Engineer: What surface does the binder cover?

Analyst: A helical face of a DUF4398 domain-containing protein from a Desulfobacteraceae bacterium, where lysines and glutamates lie beside leucines and a phenylalanine. Every structure and binding outcome we discuss is computed, not measured.

Engineer: The target is: MLKEKTIRKFIGISVLTLSLLSGACASGTPPVAKISDVENAIVRARESTAMTYAPLDLKFAEEKLKEAKSLVAQKDYLSASQLLDEALIDAKLAEAKSRSEREKMQTAEMRESIDQMRKEIERKSQGQ

The starting antibody Fv is: VH: QVQLQESGPGLVKPSETLSLTCTVSGYSITSGYAWNWIRQPFGKGLEWMGYIRYDGITIFNPSLKNRVTISRDTSKNQFSLKLSSVTAADTAVYYCARSEYRFPLAYWGQGTTVTVSS VL: DIQMTQSPSSLSASVGDRVTITCRASQDIDNYLNWYQQKPGKAPKLLIYYTSDLQSGVPSRFSGSGSGTDYTFTISSLQPEDIATYFCQQTDDFPWTFGGGTKLEIK

A model of the two together, with the target as the first chain:
Amino acid sequence: MLKEKTIRKFIGISVLTLSLLSGACASGTPPVAKISDVENAIVRARESTAMTYAPLDLKFAEEKLKEAKSLVAQKDYLSASQLLDEALIDAKLAEAKSRSEREKMQTAEMRESIDQMRKEIERKSQGQ
Amino acid sequence: QVQLQESGPGLVKPSETLSLTCTVSGYSITSGYAWNWIRQPFGKGLEWMGYIRYDGITIFNPSLKNRVTISRDTSKNQFSLKLSSVTAADTAVYYCARSEYRFPLAYWGQGTTVTVSS
Amino acid sequence: DIQMTQSPSSLSASVGDRVTITCRASQDIDNYLNWYQQKPGKAPKLLIYYTSDLQSGVPSRFSGSGSGTDYTFTISSLQPEDIATYFCQQTDDFPWTFGGGTKLEIK
């Protein structure tokens, strides 16, 4: 069974127009579009408060981006592209986890508010 | 418990290649983390040389001018350092270490001294 | 490369004293700052990572703080076994770099 990283890398290459350019990410050109995609995904995760709700996945994404930039400086564009694919997955996971936790927190706050309203209604009906 | 141990020749002649091996026990080097080489000239500060990731990707310090190769033998759970074209300036204690989440170096070998001399 | 300026280069203090060591980075390192203790003839030992997180098994008298470019390592009450050289390290950007060290002696 192929690892998720490997599967996503192959699928991502076949979906992007860059696959028609001799695999710009695989054949010796810097993967600049992937760098931008990862940077944007990290921004979206931070805006979803992933620093609070999914800090580990966010930091994995950020660390892999730093590693990939170092690999670009080494002219190892294949390895850089691989790490950027992984970083994108981590950033999207951080965003998804953060939305899920925020939704759970909002639901809990709404339930507490409803419970307080119910208690106030009961208190008034018995006091009167 | 994770343990790292450096091995290799203590004396290397100028212009030759320094070759060291780190043997890891208690954790498979292909299962996670990054596996680092750090050196320290006597009475001097520490210099990070590079690492090999659990998936085989290598990152190195560009100050070493592409003289550094880091590789692994996964069947022996070992990773290795080669430093080509050595000079007296490469005389140091060499450490292997595992880096963790956010890159702190939590597990270190004992260090091995390499002297570059005729 | 990010340069780490560590001060002081040496320090002498008495048992029970509060000891403070500082590191200044040449650019913002986003709290990716670690502290190590190295005793003579031994490998460095990680004490603190990510500015203020204490490594497992490290006594609570050791602490770290800071942000941006300025970071501080503190020993709240110096013990005899704390004789060592202390190093900071940034891991925000490659290559990772270390401070020059602070040699701590007991009076």

Numbering is sequential along each chain. H: and L: mark the heavy and light chains, and target residues have no prefix.

The first round makes H:T58I and H:Y101R. H:Thr58 hydrogen-bonds to Gln74 through the backbone, and H:Tyr101, in CDR-H3, lies against Leu56, Lys59 and Phe60. What happens?

Analyst: The variant is predicted to bind better and becomes the baseline. H:Ile58 keeps the backbone bond, while H:Arg101 meets Glu63 as the binder repositions. Arginine may suit that acidic neighbor, and H:Asp55 no longer sits near the like-charged Glu86, but neither edit can take sole credit.

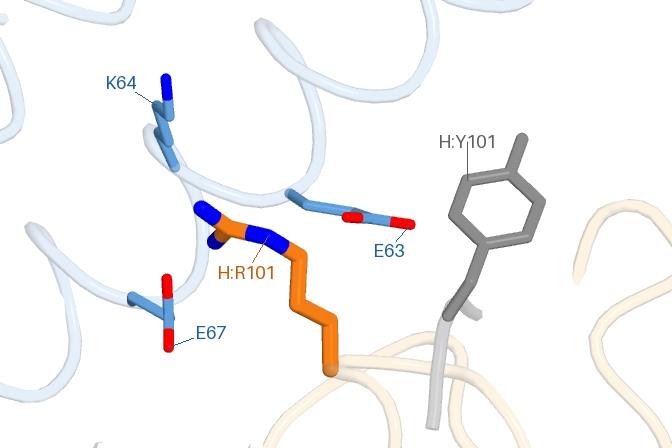
H:Y101R near Glu63, Lys64 and Glu67, with the old binder overlaid on the new pose; old side chains are gray, new ones orange and target residues blue. Dashes in these pictures mark polar contacts in a single prediction; the text goes by what most predictions agree on, which may be fewer bonds.

Engineer: What about H:I57M, H:I58W and L:D92F? H:Ile57 rests on Leu71, Ser79 and Leu83, H:Ile58 has its backbone bond to Gln74, and L:Asp92 forms a salt bridge with Lys66.

Analyst: That design is predicted to bind far worse, so the baseline stays. It has no reliable placement from which to read contacts. Phenylalanine cannot keep the salt bridge, and the larger CDR-H2 side chains may crowd the helices.

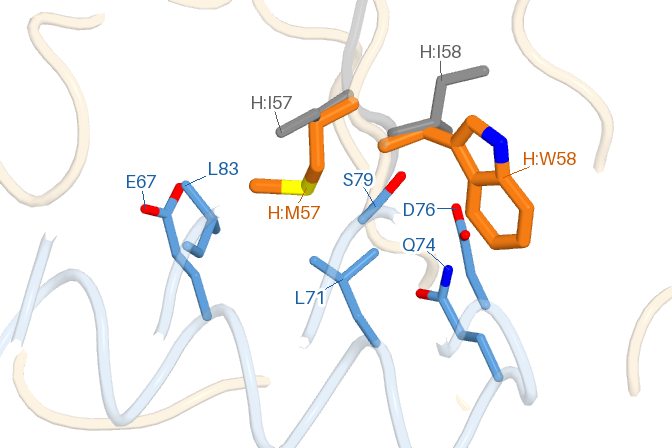
H:I57M and H:I58W overlaid on the earlier pose, near Leu71, Gln74, Ser79 and Leu83.

Engineer: Next are H:I59E, H:R102H and L:Y50D. H:Ile59 contacts Glu67, Ser70 and Leu71, H:Arg102 grazes Lys59 and Glu63, and L:Tyr50 hydrogen-bonds to Lys59.

Analyst: Predicted binding is far worse, with no dependable pose, and the edits are dropped. One plausible cause is that H:Glu59 would put a negative charge beside Glu67 and against the nonpolar Leu71.

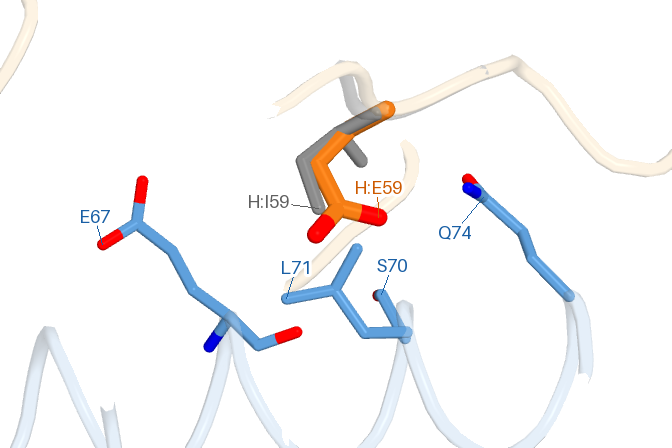
H:I59E overlaid on the earlier pose, near Glu67, Ser70 and Leu71.

Engineer: How do H:D55N and L:T51A fare? Neither old residue has a steady contact in the baseline.

Analyst: Together they are predicted to bind better, and both carry forward. H:Asn55 brushes Gln82, L:Ala51 stays clear of the target, and L:Tyr32 now leans on Glu63. Removing a negative charge in the neighborhood of Glu86 may help, though the pairing leaves that uncertain.

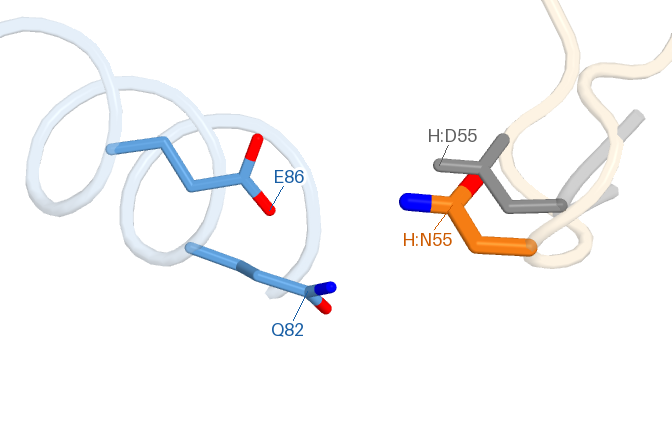
H:D55N with Gln82 and Glu86.

Engineer: Now H:Y54H, H:R102F and H:P104Q. H:Arg102 lightly touches Leu56 and Glu63, while the other two have no lasting contact.

Analyst: The prediction is better binding, making this the baseline. H:Phe102 settles against Leu56 and Lys59, whereas H:His54 and H:Gln104 remain out of contact. Elsewhere H:Arg53 meets Leu83, H:Phe103 meets Glu67, and L:Tyr50 lies along Lys59. A nonpolar residue probably suits leucine and the lysine's carbon chain better than arginine does, although the other edits may contribute.

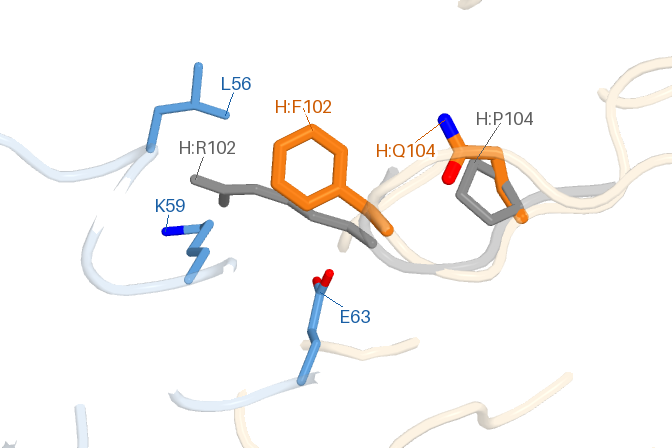
H:R102F and H:P104Q near Leu56, Lys59 and Glu63, with the old binder overlaid on the new pose.

Engineer: What do H:F60H and H:F103L do? H:Phe60 has a backbone bond to Gln74, and H:Phe103 lies across Glu63 and Glu67.

Analyst: The pair is predicted to bind far worse and is discarded. No trustworthy pose emerges. Histidine could in principle keep a backbone bond, so I suspect the loss of the ring at H:103, without being able to separate the edits.

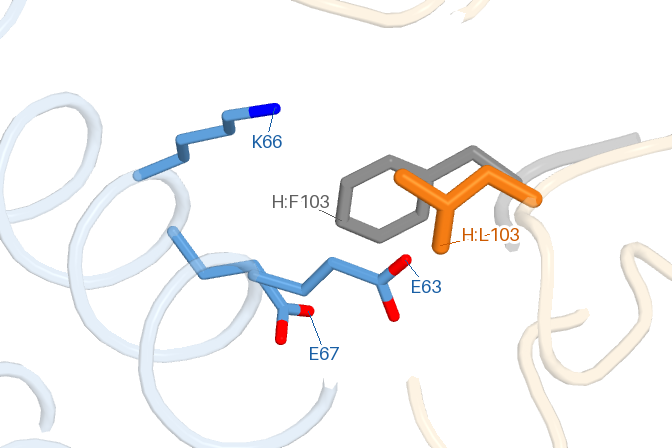
H:F103L overlaid on the earlier pose, near Glu63, Lys66 and Glu67.

Engineer: Take H:Y51K with L:F94P. H:Tyr51 hydrogen-bonds to Glu67, and L:Phe94, in CDR-L3, covers Lys66, Glu67 and Ser70.

Analyst: This variant is also predicted to bind far worse, leaving the baseline intact. H:Lys51 forms a salt bridge with Glu67 and H:Asn55 gains a hydrogen bond to Glu86, but L:Pro94 only skims Lys66 and H:Arg53 leaves Leu83. The new polar contacts apparently cannot replace what the aromatic rings provide.

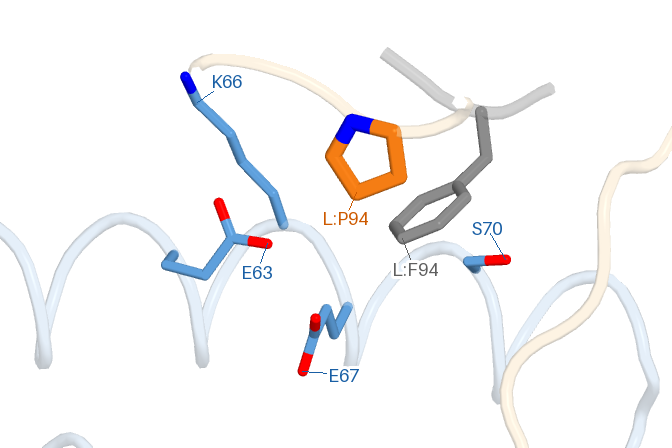
L:F94P with Glu63, Lys66, Glu67 and Ser70.

Engineer: And H:A34S alone? That CDR-H1 alanine has no steady contact.

Analyst: It is predicted to bind about the same, so alanine stays. Serine makes no steady contact either, which probably leaves its hydroxyl little to add.

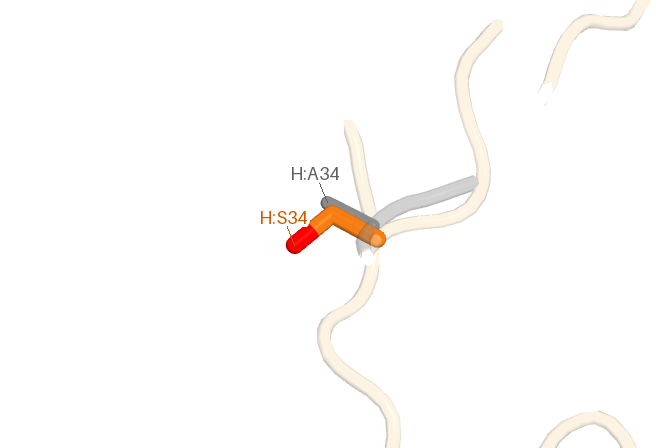
H:A34S, with no target residue close enough to be drawn.

Engineer: What about H:F102L, where the phenylalanine touches Leu56 and Lys59?

Analyst: With leucine the design is predicted to bind better, and it becomes the baseline. H:Leu102 keeps the Lys59 contact but loses Leu56. A smaller nonpolar side chain may fit more comfortably here, though the contacts alone do not explain the gain.

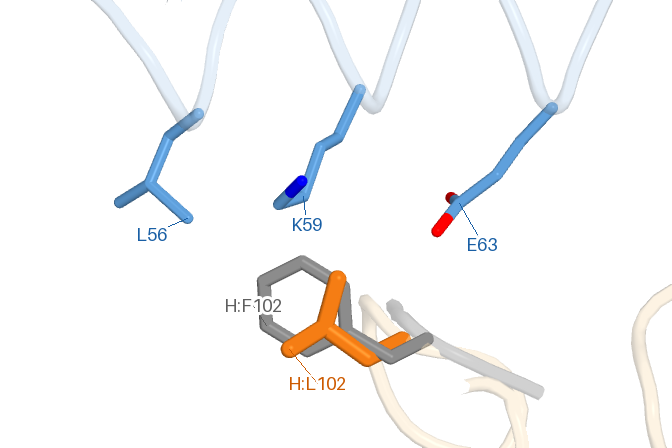
H:F102L with Leu56, Lys59 and Glu63.

Engineer: The next round has H:H54Y and H:R101H. H:His54 has no steady partner, and H:Arg101 now rests against Phe60.

Analyst: They are predicted to bind worse and are not kept. H:Tyr54 grazes Glu86, H:His101 still meets Phe60, and H:Ile59 reaches Ser70 as the binder moves. That movement may be unfavorable, but no contact clearly accounts for the decline.

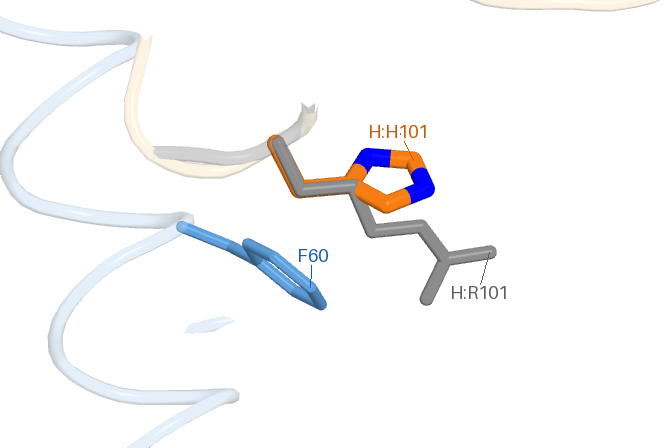
H:R101H beside Phe60, with the old binder overlaid on the new pose.

Engineer: Suppose H:R101H comes with H:L102F and L:D53N. H:Arg101 touches Phe60, H:Leu102 touches Lys59, and L:Asp53 has no regular contact.

Analyst: Predicted binding is essentially unchanged, and the baseline stands. Both heavy-chain positions keep their partners, L:Asn53 stays out of contact, and L:Tyr32 picks up Lys66. Histidine at H:101 thus seems tolerable in this setting, although opposing effects could cancel.

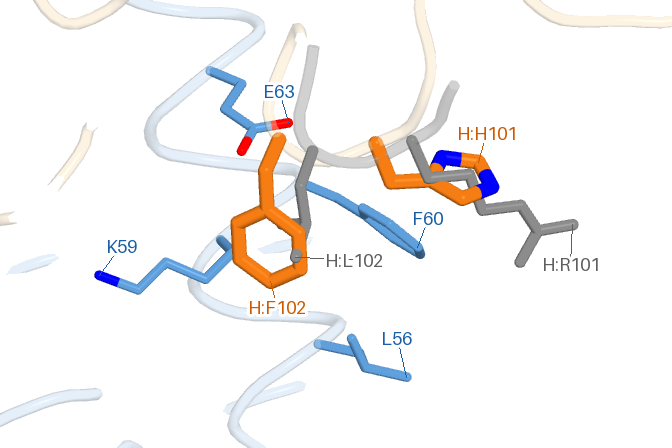
H:R101H and H:L102F with Leu56, Lys59, Phe60 and Glu63.

Engineer: How about H:F60Y and L:Y50L? H:Phe60 has the backbone bond to Gln74, and L:Tyr50, in CDR-L2, lies along Lys59.

Analyst: The variant is predicted to bind about as well as the baseline and is not adopted. Both contacts survive, suggesting that L:50 can do its job without a ring. H:Leu102 gains Leu56 and Phe60, and L:Asp30 pairs with Arg46, while L:Tyr32 loses its hydrogen bond to Glu63. Those changes may offset each other.

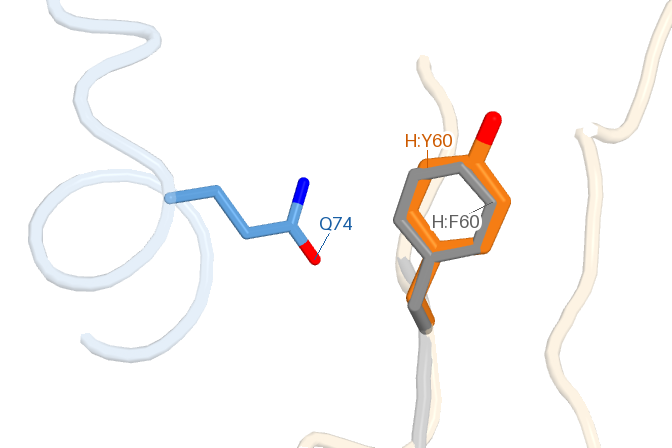
H:F60Y near Gln74, with the old binder overlaid on the new pose.

Engineer: Then L:Y32F, in CDR-L1. The tyrosine both leans on Glu63 and hydrogen-bonds to it.

Analyst: Without the hydroxyl, the design is predicted to bind worse, so tyrosine remains. L:Phe32 contacts Lys59 instead, and H:Phe103 loses Glu67. L:Asp30 gains a salt bridge to Lys59, but L:Asp92 ends up near the like-charged Glu63. The hydroxyl probably helps hold the neighboring loops in register.

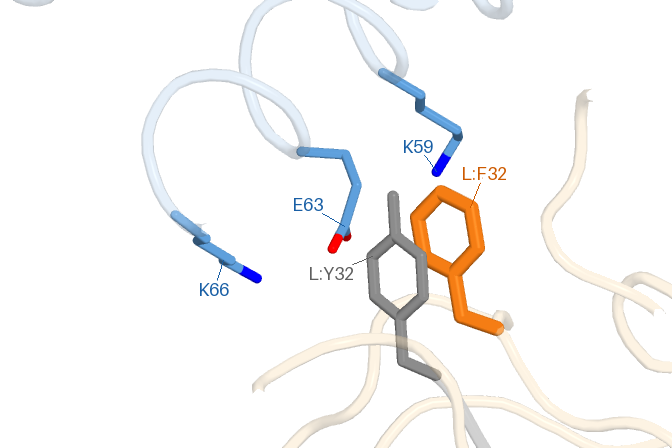
L:Y32F with Lys59, Glu63 and Lys66.

Engineer: What follows from H:I57L and L:Y50E? H:Ile57 sits on Leu71, Ser79 and Leu83, and L:Tyr50 against Lys59.

Analyst: Far worse binding is predicted, and neither is retained. L:Glu50 forms a salt bridge with Lys59, but H:Leu57 loses Leu71, H:Arg53 loses Leu83, and the bond from L:Tyr32 to Glu63 disappears. Isoleucine's branching may fit the leucine patch better, or an acid at L:50 may disturb a region so close to Glu63.

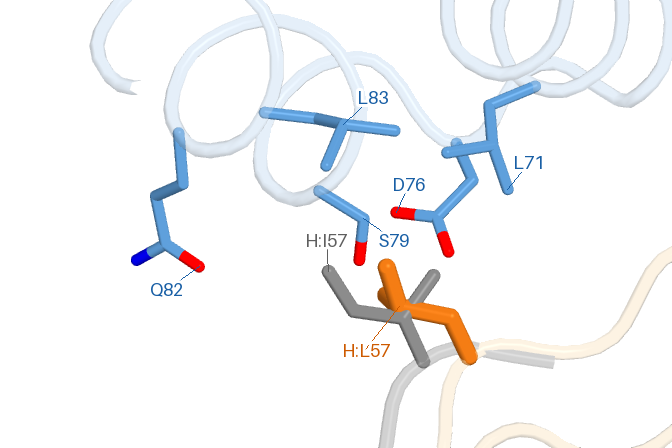
H:I57L with Leu71, Ser79, Gln82 and Leu83.

Engineer: Consider H:R101H with H:F103M. H:Arg101 contacts Phe60, and H:Phe103 spans Glu63 and Glu67.

Analyst: This combination is predicted to bind far worse, so the baseline holds. The binder sits differently, with H:His101 still on Phe60 but H:Met103 reaching only Glu63. H:Arg53 again leaves Leu83, and L:Tyr32 loses its hydrogen bond. Since H:His101 is tolerated in another variant, methionine is the likelier cause.

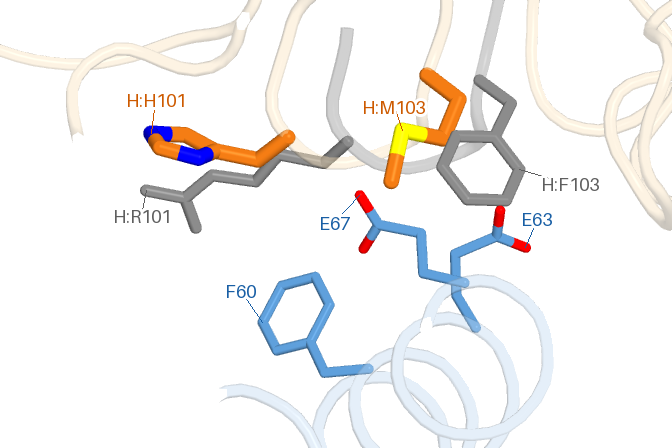
H:F103M and H:R101H with Phe60, Glu63 and Glu67.

Engineer: And H:F103I by itself, replacing that same ring over Glu63 and Glu67?

Analyst: On its own it is predicted to bind far worse, and phenylalanine stays. H:Ile103 touches only Glu63, L:Tyr32 comes away from that glutamate, and H:Arg53 comes away from Leu83. Being nonpolar seems insufficient here. A broad, flat ring probably covers both glutamates' carbon chains, which would fit the leucine and methionine variants too.

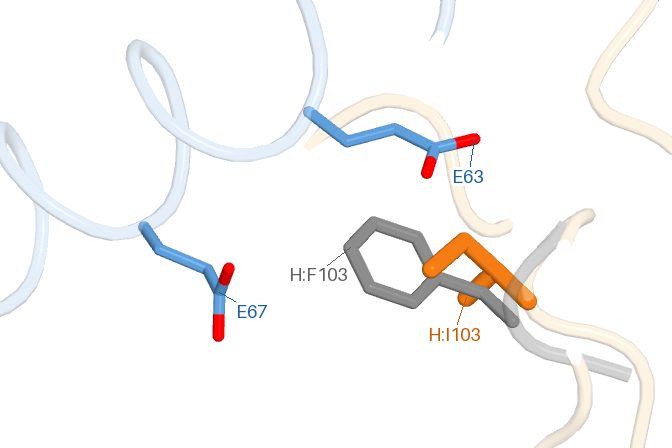
H:F103I with Glu63 and Glu67.

Engineer: What about L:F94R? The phenylalanine covers Lys66, Glu67 and Ser70.

Analyst: Arginine there is predicted to bind far worse and is set aside. It forms salt bridges with Glu63 and Glu67, yet gives up Lys66 and Ser70, while H:Phe103 loses Glu67 and H:Arg53 loses Leu83. As in the proline variant, the ring's close fit seems to matter more than added charge pairs.

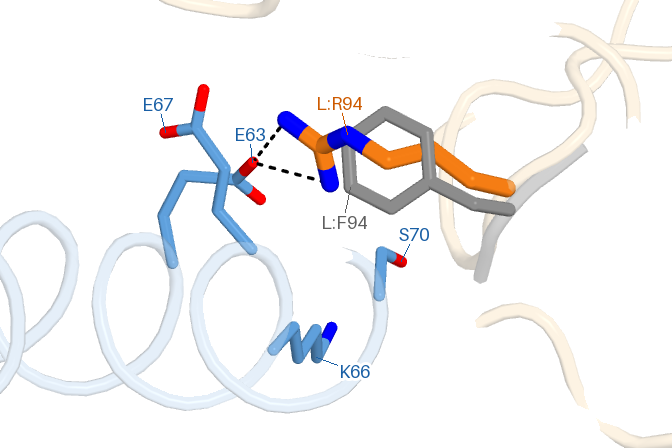
L:F94R with Glu63, Lys66, Glu67 and Ser70.

Engineer: Which design comes out best overall?

Analyst: The baseline established by H:F102L. Relative to the start it carries H:Y54H, H:D55N, H:T58I, H:Y101R, H:R102L, H:P104Q and L:T51A. It is predicted to bind far better, with a confidently modelled interface.

Its sequence is: VH: QVQLQESGPGLVKPSETLSLTCTVSGYSITSGYAWNWIRQPFGKGLEWMGYIRHNGIIIFNPSLKNRVTISRDTSKNQFSLKLSSVTAADTAVYYCARSERLFQLAYWGQGTTVTVSS VL: DIQMTQSPSSLSASVGDRVTITCRASQDIDNYLNWYQQKPGKAPKLLIYYASDLQSGVPSRFSGSGSGTDYTFTISSLQPEDIATYFCQQTDDFPWTFGGGTKLEIK

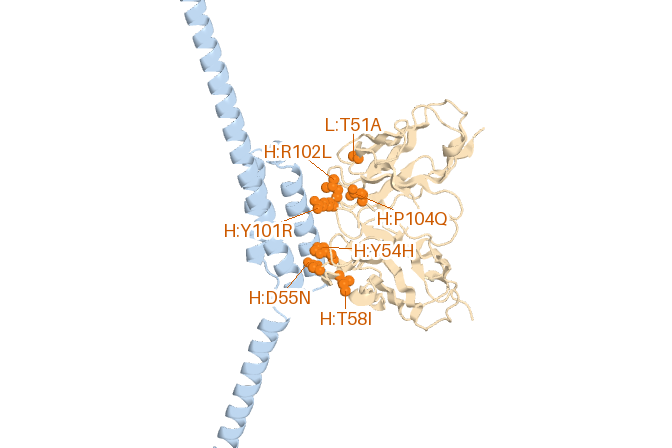
The whole final complex, with the target pale blue, the binder pale orange and side chains that differ from the start as orange spheres.

Engineer: So what does this target want from a binder?

Analyst: The predictions favor aromatic cover over the charged helix, with H:Phe103 across Glu63 and Glu67 and L:Phe94 over Lys66, Glu67 and Ser70. They also favor the hydroxyl of L:Tyr32 at Glu63. Around that core, H:Tyr51 and H:Arg53 engage Glu67, L:Asp92 pairs with Lys66, and backbone bonds at H:58 and H:60 hold Gln74, though these are not tested singly.

Isoleucines at H:57 and H:59 appear to suit the patch around Leu71. Near Lys59, the predictions favor leucine at H:102 and accept tyrosine or leucine at L:50, while Phe60 takes arginine or, in some settings, histidine at H:101.

On weaker evidence from combined edits, they disfavor acids at H:55, H:59 and L:50. Most clearly, they warn against replacing the central rings with aliphatic or charged side chains, even when the exchange makes a new salt bridge.